Mutations in an antibody Fv against a Clostridium AraC family regulator

The starting design was an antibody Fv modelled against an AraC family transcriptional regulator from Clostridium, possibly a single domain of it. Residues are numbered sequentially along each chain, not by an antibody convention.

Target: MLKACNLNKNKFYIKDIRIKKVLKLLKDREEISDTIIDDLAKSVFLSKSRLSHLFKEETNISLNSFIVITKIVKTYDYMLEGKNITDASIKAGFYSPSHFATTNKNMFGISANEIRKDIRVIEI

Starting design: VH: EVQLLESGGGLVQPGGSLRLSCAASGFTISDKYMNWVRQAPGKGLEWVSSIRSSDGKTYYADSLKGRFTISRDNSKNTLYLQMNSLRAEDTAVYYCARITISSPSIWGQGTLVTVSS VL: QSVLTQPPSASGTPGQRVTISCTGTSSNFGGFNIVSWYQQLPGTAPKLLIYGNFFRASGVPNRFSGSKSGTSASLAISGLRSEDFADYYCGTIDFSTYRVVFGGGTRLEIK

This is the structural model for those sequences.
Amino acid sequence: MLKACNLNKNKFYIKDIRIKKVLKLLKDREEISDTIIDDLAKSVFLSKSRLSHLFKEETNISLNSFIVITKIVKTYDYMLEGKNITDASIKAGFYSPSHFATTNKNMFGISANEIRKDIRVIEI
Amino acid sequence: EVQLLESGGGLVQPGGSLRLSCAASGFTISDKYMNWVRQAPGKGLEWVSSIRSSDGKTYYADSLKGRFTISRDNSKNTLYLQMNSLRAEDTAVYYCARITISSPSIWGQGTLVTVSS
Amino acid sequence: QSVLTQPPSASGTPGQRVTISCTGTSSNFGGFNIVSWYQQLPGTAPKLLIYGNFFRASGVPNRFSGSKSGTSASLAISGLRSEDFADYYCGTIDFSTYRVVFGGGTRLEIK
């Protein structure tokens, strides 16, 4: 118990309140638009470059990869709500259902790259 | 606050029938993917049935062989599981669950169904 | 029978790190793509730990983490504590059939 402090150094969690806000904004949006990174950067008063760096530092996953994962999981949630794949994918922010299908097929590659970088589990 | 509360479990003889209820509060069940999951004593979780939100499509585990029917009453915000031709193997705790992908799933406390042989 | 394979048991000593695997197959419409992890303490209902492959449920200690590569997912628990004695399940939705699938469960013992 007392030596658990050494184990805390190996824990991965989000400390920066700006990144917590970014994660909440992404969770709450219905559609992840093409301007999402600009919108997020503005909301936390950072440049896009600084936001992307800070996000990766805090989460060990690139902001772009996380946005792709977010769009994929939102598409699945809309399908669970009864939308067909076309309506679900477009509502989540994909250009087309074929764009979603291609991105989803490649999802394991994105996840594998991020796992190799000790991807942190994000508490939302 | 979001809650799911199961009821209707009890002791029933083989071949009998039982209807489980799951009252939802804090959200509208017709908007969500709603599920029944069961767990036999000492065993793992087994998905039983689902009903998809607005279109009401239903899905069942193959092991049920058409004996169970999931339904909902949107005016009462309540999910149901009608269980017919019950067998000893159906003895389990039955959970109601709202399962989602991008947010946390919500589970009820469970209701026990005992089918005595 | 579950189509997600977990080891039936795992063990560790206090302070160690353990991983629990969950192996499945893909299917049309993204079968084994999105994984949740559940903890079930003796005599209680399952509690969500990890959803969406990577997201920790609110209130879950940060020593719990999830990862996924290909058709395999892992739950990692660092700094093992005696209260981590529980059954652990992975779960997913097969979107080609809209069926929910659970792994067989892993009993974690702290020795």

The heavy CDR-H2 and CDR-H3 loops and light CDR-L3 gathered around the target helix bearing V73, Y76, D77, L80 and E81. Light CDR-L1 lay against target F108, and light CDR-L2 reached F66, I69 and V121. All structures and effects here came from computation, and none was measured by experiment.

Mutant 1. The mutations were S to T at heavy position 103, which grazed target D77, and F to I at light position 29, which had no steady contact. The pair came out behind in the prediction. The pose shifted and neither new residue held a contact, leaving the cause unclear.

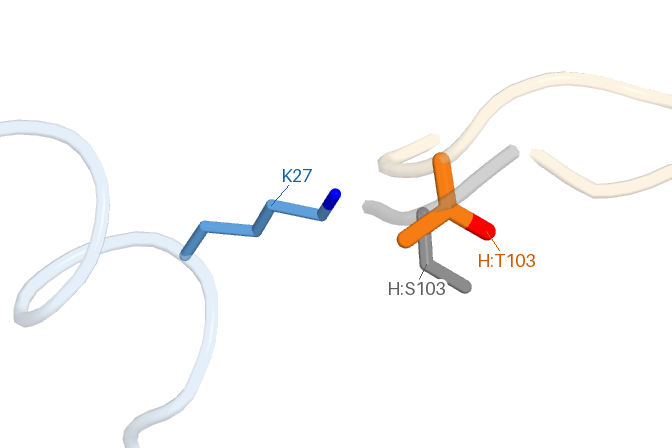
S to T at heavy position 103 with target K27, showing the old side chain in gray, the new in orange and the target in blue. These views use one predicted model apiece and draw its polar contacts as dashes; the description keeps to bonds found in a majority of the models.

Mutant 2. F to G at light position 32 removed a CDR-L1 ring with no regular target partner. The score was essentially unchanged. The glycine brushed target Y76, N104, F108 and G109, and the ring appeared dispensable. The starting design remained the current lead.

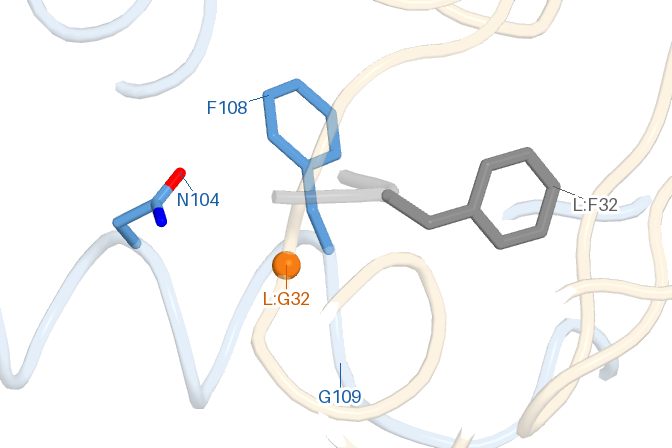
F to G at light position 32 with target N104, F108 and G109, the old binder overlaid on the new pose.

Mutant 3. S to T at heavy position 102 came with G to A at light position 30. The serine had touched target V73 and hydrogen-bonded to D77 through both side chain and backbone, while the glycine had no stable contact. The predicted effect was negative. In a shifted pose, heavy T102 lacked the backbone bond and light Y98 left target M79. Either added methyl group could have been responsible.

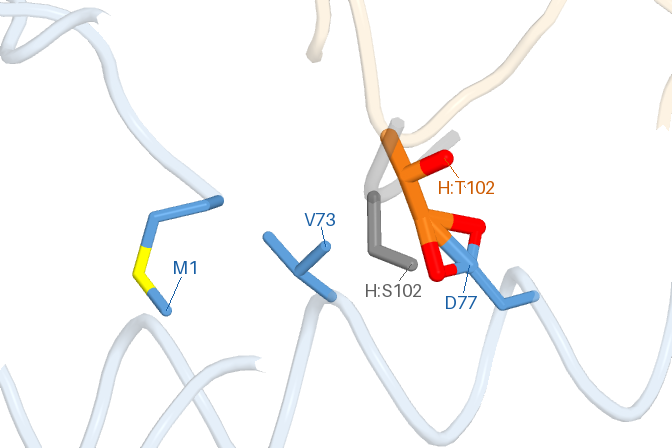
S to T at heavy position 102 with target M1, V73 and D77.

Mutant 4. S to R at heavy position 53 replaced a CDR-H2 serine that rested on target E81 and hydrogen-bonded to its backbone. This mutant was inferior by the score. The arginine formed a salt bridge with E81, but in a different pose, suggesting that the long side chain did not fit the original arrangement.

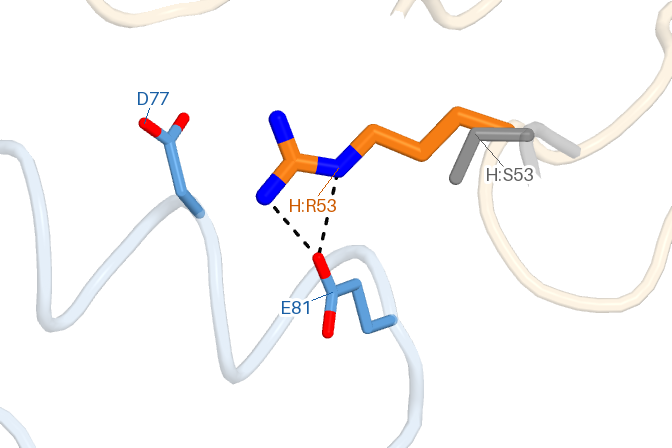
S to R at heavy position 53 with target D77 and E81, the old binder overlaid on the new pose.

Mutant 5. S to N at heavy position 53 put an amide in place of the same serine beside target E81. It was predicted to destabilize the complex. The asparagine hardly reached E81 and the pose moved, separating heavy R52 from target L80, light F55 from F66 and light Y98 from M79. Even modest extra bulk seemed unwelcome here.

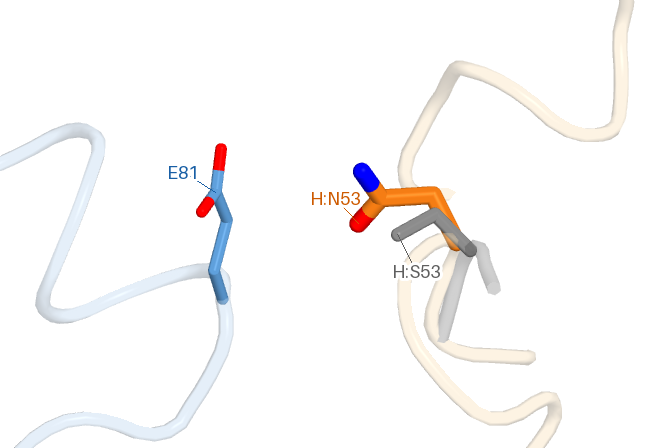
S to N at heavy position 53 with target E81, the old binder overlaid on the new pose.

Mutant 6. I to A at heavy position 101 shortened a CDR-H3 side chain lying against target V73 and Y76. The prediction hardly moved, and the current lead stood. The alanine gave up that packing but kept the backbone hydrogen bond to target D77, so the side chain apparently contributed little.

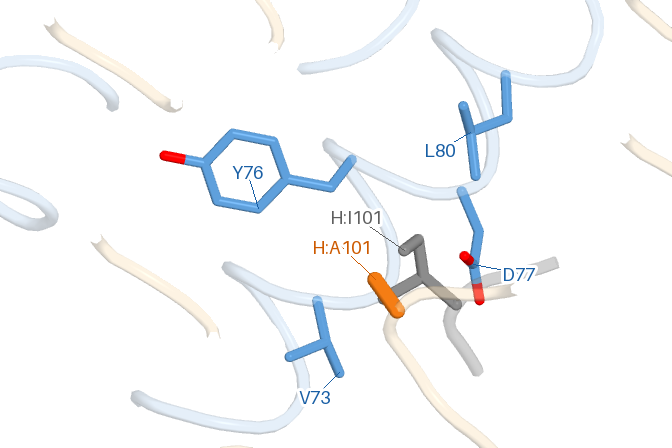
I to A at heavy position 101 with target V73, Y76, D77 and L80.

Mutant 7. S to G at heavy position 53 removed the hydroxyl bonded to target E81, while F to G at light position 32 again removed the non-contacting ring. The combination came out ahead in the prediction and became the current lead. Heavy G53 made a backbone-to-backbone hydrogen bond with target L80, although heavy D31 now lay near the like-charged E81. Since the light mutation had been neutral alone, heavy G53 probably drove the gain by letting the loop approach the end of the helix, though the two may have cooperated.

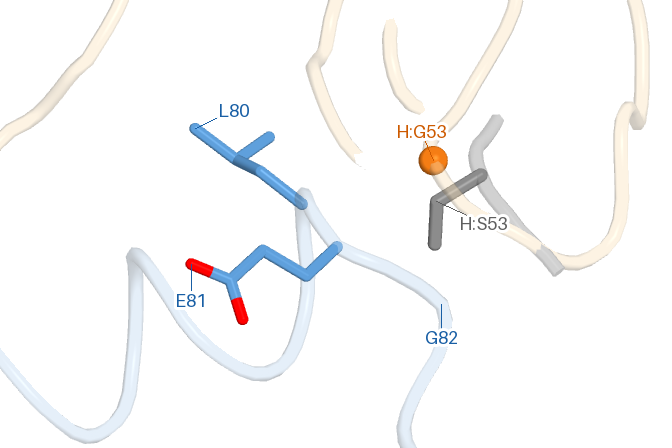
S to G at heavy position 53 with target L80, E81 and G82.

Mutant 8. I to L at light position 34 altered the branching of a side chain that now sat against target Y76 and F108. By the score, it was inferior to the current lead. Leucine kept both partners, while light N62 lost target Y13. The local contacts did not explain the decline.

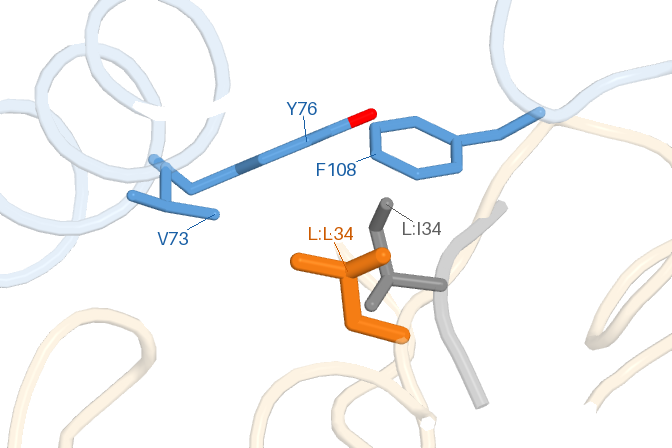
I to L at light position 34 with target V73, Y76 and F108.

Mutant 9. P to K at heavy position 104 replaced a CDR-H3 proline resting on target E123. The mutation was predicted to stabilize the complex and was carried forward. The lysine formed a salt bridge with target D77, which gave up its bonds to the backbone of heavy I101 and S102. Heavy T100 gained target L80, and heavy S103 and light Y51 engaged I124. Both the charge pairing and a loop freed from proline's constraint may have helped.

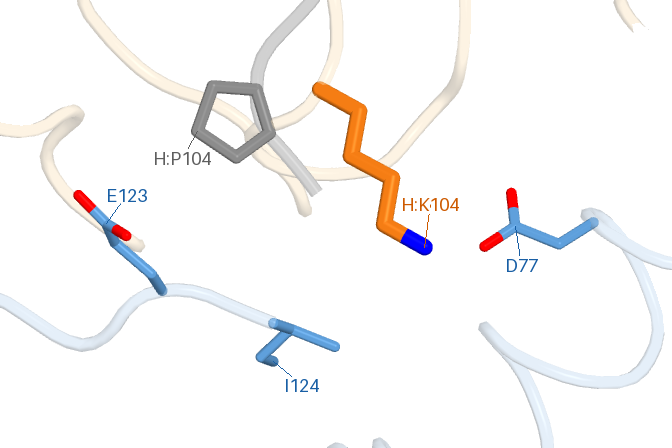
P to K at heavy position 104 with target D77, E123 and I124.

Mutant 10. F to D at light position 54 exchanged a CDR-L2 ring lying on target I69, R116 and I119 for a short acid. The mutant fell behind in the prediction. The aspartate found no lasting partner, the pose shifted, and heavy G53 and S54 lost hydrogen bonds to target L80 and E81. The ring had probably anchored the Fv on this largely nonpolar patch.

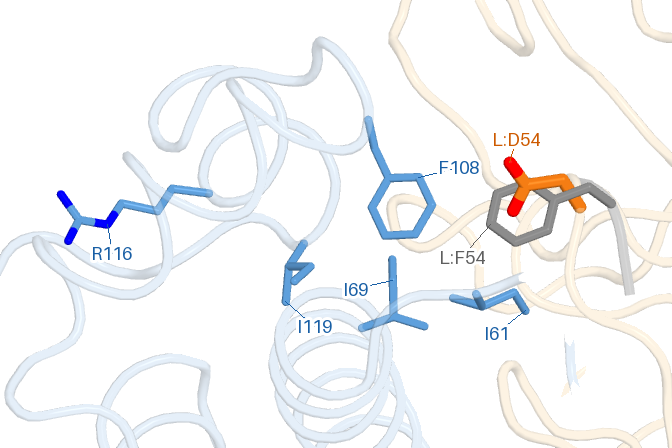
F to D at light position 54 with target I61, I69, F108, R116 and I119.

Mutant 11. K to L at heavy position 104 took away the charge paired with target D77. The predicted effect was strongly negative. The leucine made no steady contact, and the pose shifted. The backbone bonds from heavy I101 and S102 to D77 returned, but heavy T100 and S103 lost target L80 and I124. This suggested that lysine had offered its charge, beyond simply replacing proline.

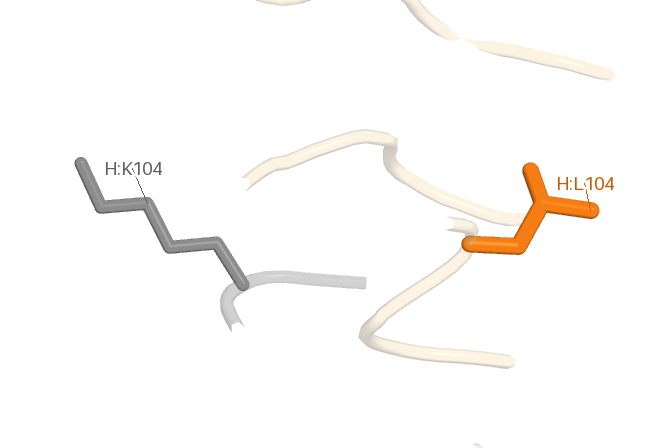
K to L at heavy position 104, the old binder overlaid on the new pose, with no target residue near enough to draw.

Mutant 12. R to Y at heavy position 52 was combined with I to G at heavy position 99. The arginine had leaned on target L80 and G82, and the isoleucine had only skimmed L80. Together they were predicted to destabilize the complex greatly. The Fv took another pose, with heavy Y52 bonded to the backbone of target M79 and K83 but no longer packed against L80. Either the new ring or a more flexible CDR-H3 base could have upset the fit.

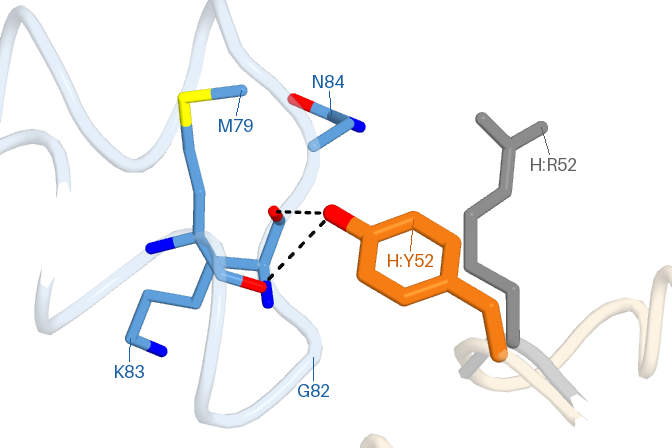
R to Y at heavy position 52 with target M79, G82, K83 and N84, the old binder overlaid on the new pose.

Mutant 13. I to L at light position 34, still against target Y76 and F108, was repeated with heavy K104 present. This time it came out level with the current lead and was not adopted. Both contacts persisted, though light N53 left F108. Leucine thus offered no advantage in either background.

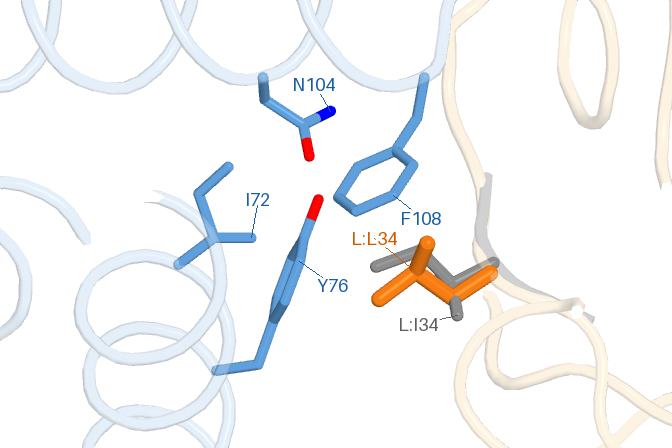
I to L at light position 34 with target I72, Y76, N104 and F108.

Mutant 14. F to E at light position 54 accompanied S to K at light position 58. The ring had covered target I69, R116 and I119, and the serine had lightly touched V121 and E123. The mutant was far inferior by the score. Light E54 formed a salt bridge with R116 but left both isoleucines, and light K58 only grazed E123. The pose shifted, breaking hydrogen bonds from light G30 and Y51 to the target backbone. As with aspartate, lost nonpolar packing was a plausible cause, although the mutations were not separated.

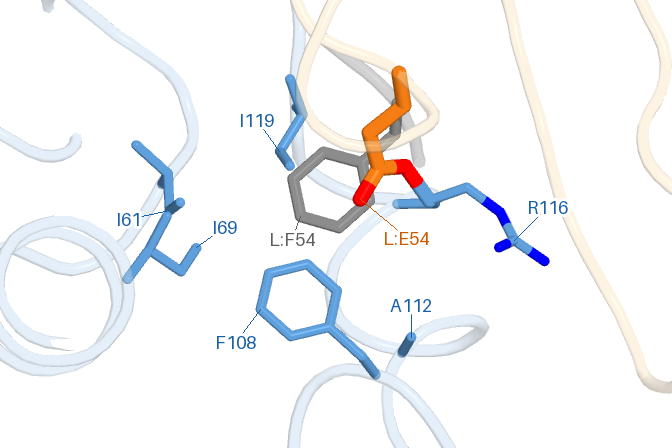
F to E at light position 54 with target I61, I69, F108, A112, R116 and I119.

Mutant 15. G to P at heavy position 53 came with I to T at heavy position 101. The glycine had bonded to the target L80 backbone, and the isoleucine had contacted V73 and Y76. The predicted effect was negative. Heavy P53 rested on target E81 without the L80 bond, heavy S54 lost its backbone pairing with E81, and heavy T101 kept only Y76. Proline, which lacks a backbone NH, was the likelier cause, since position 101 had earlier tolerated alanine.

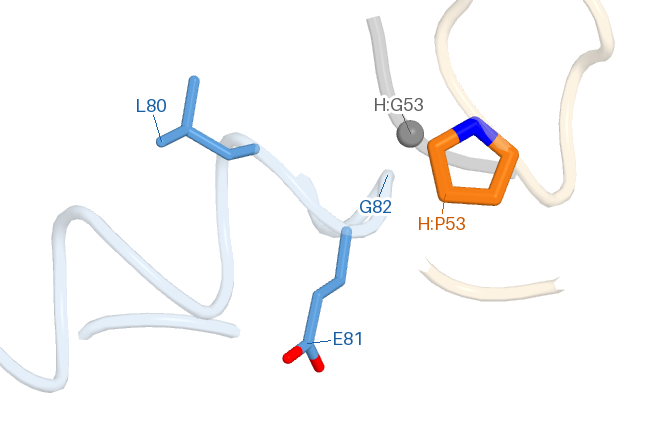
G to P at heavy position 53 with target L80, E81 and G82.

Mutant 16. G to Y at light position 32 was paired with S to K at light position 58. The glycine backbone had bonded to target N104, and the serine lay at the fringe of V121 and E123. The predicted effect was neutral, so neither was kept. The tyrosine held no contact and the lysine made only glancing ones, while light G30, N53 and K68 lost contacts with target I110 or F108. This tolerance of lysine pointed further to light position 54 as the trouble in mutant 14.

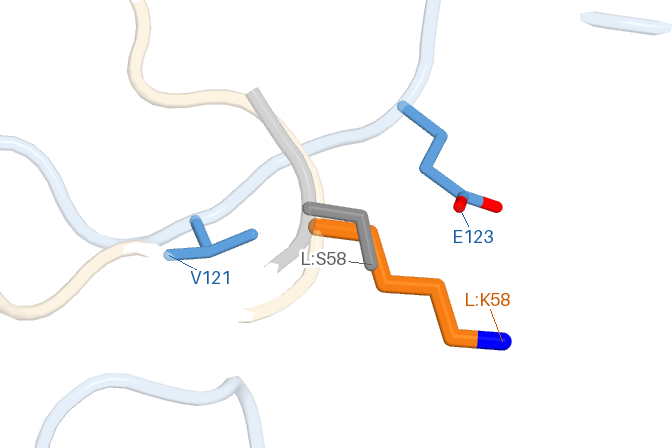
S to K at light position 58 with target V121 and E123.

The best design was mutant 9, carrying S to G at heavy position 53, P to K at heavy position 104 and F to G at light position 32. It came out far ahead of the start in the prediction, with a confidently modelled interface.

Final design: VH: EVQLLESGGGLVQPGGSLRLSCAASGFTISDKYMNWVRQAPGKGLEWVSSIRGSDGKTYYADSLKGRFTISRDNSKNTLYLQMNSLRAEDTAVYYCARITISSKSIWGQGTLVTVSS VL: QSVLTQPPSASGTPGQRVTISCTGTSSNFGGGNIVSWYQQLPGTAPKLLIYGNFFRASGVPNRFSGSKSGTSASLAISGLRSEDFADYYCGTIDFSTYRVVFGGGTRLEIK

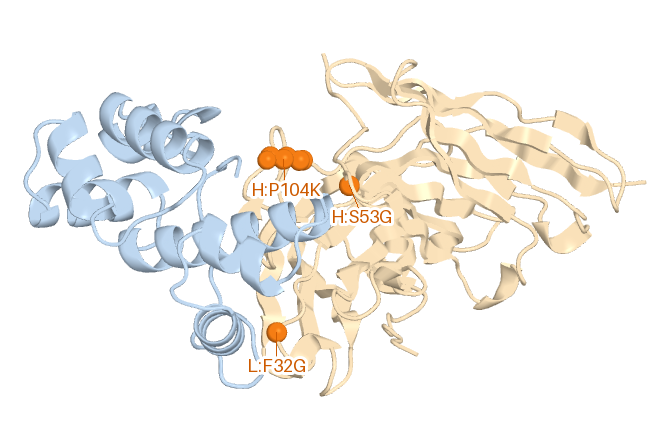
The whole final complex, with the target in pale blue, the binder in pale orange and the side chains that differ from the start as orange spheres.

The predictions favored a binder that gripped the target helix from Y76 to E81 and covered the nonpolar patch around I69 and I119. Glycine at heavy 53 suited the backbone at the helix end, lysine at heavy 104 paired with target D77, and phenylalanine at light 54 covered the patch alongside light F55. Heavy Y33 and R52 and light I93, F95 and Y98 surrounded target L80, while light I34 met Y76 and F108, though most of these were never varied. Heavy 101 and light 32 and 58 appeared more forgiving.

The predictions argued against larger residues or proline at heavy 53, leucine at heavy 104 and acids at light 54. A new salt bridge was favored at target D77, but those to E81 and R116 came with displaced poses and poorer predicted outcomes.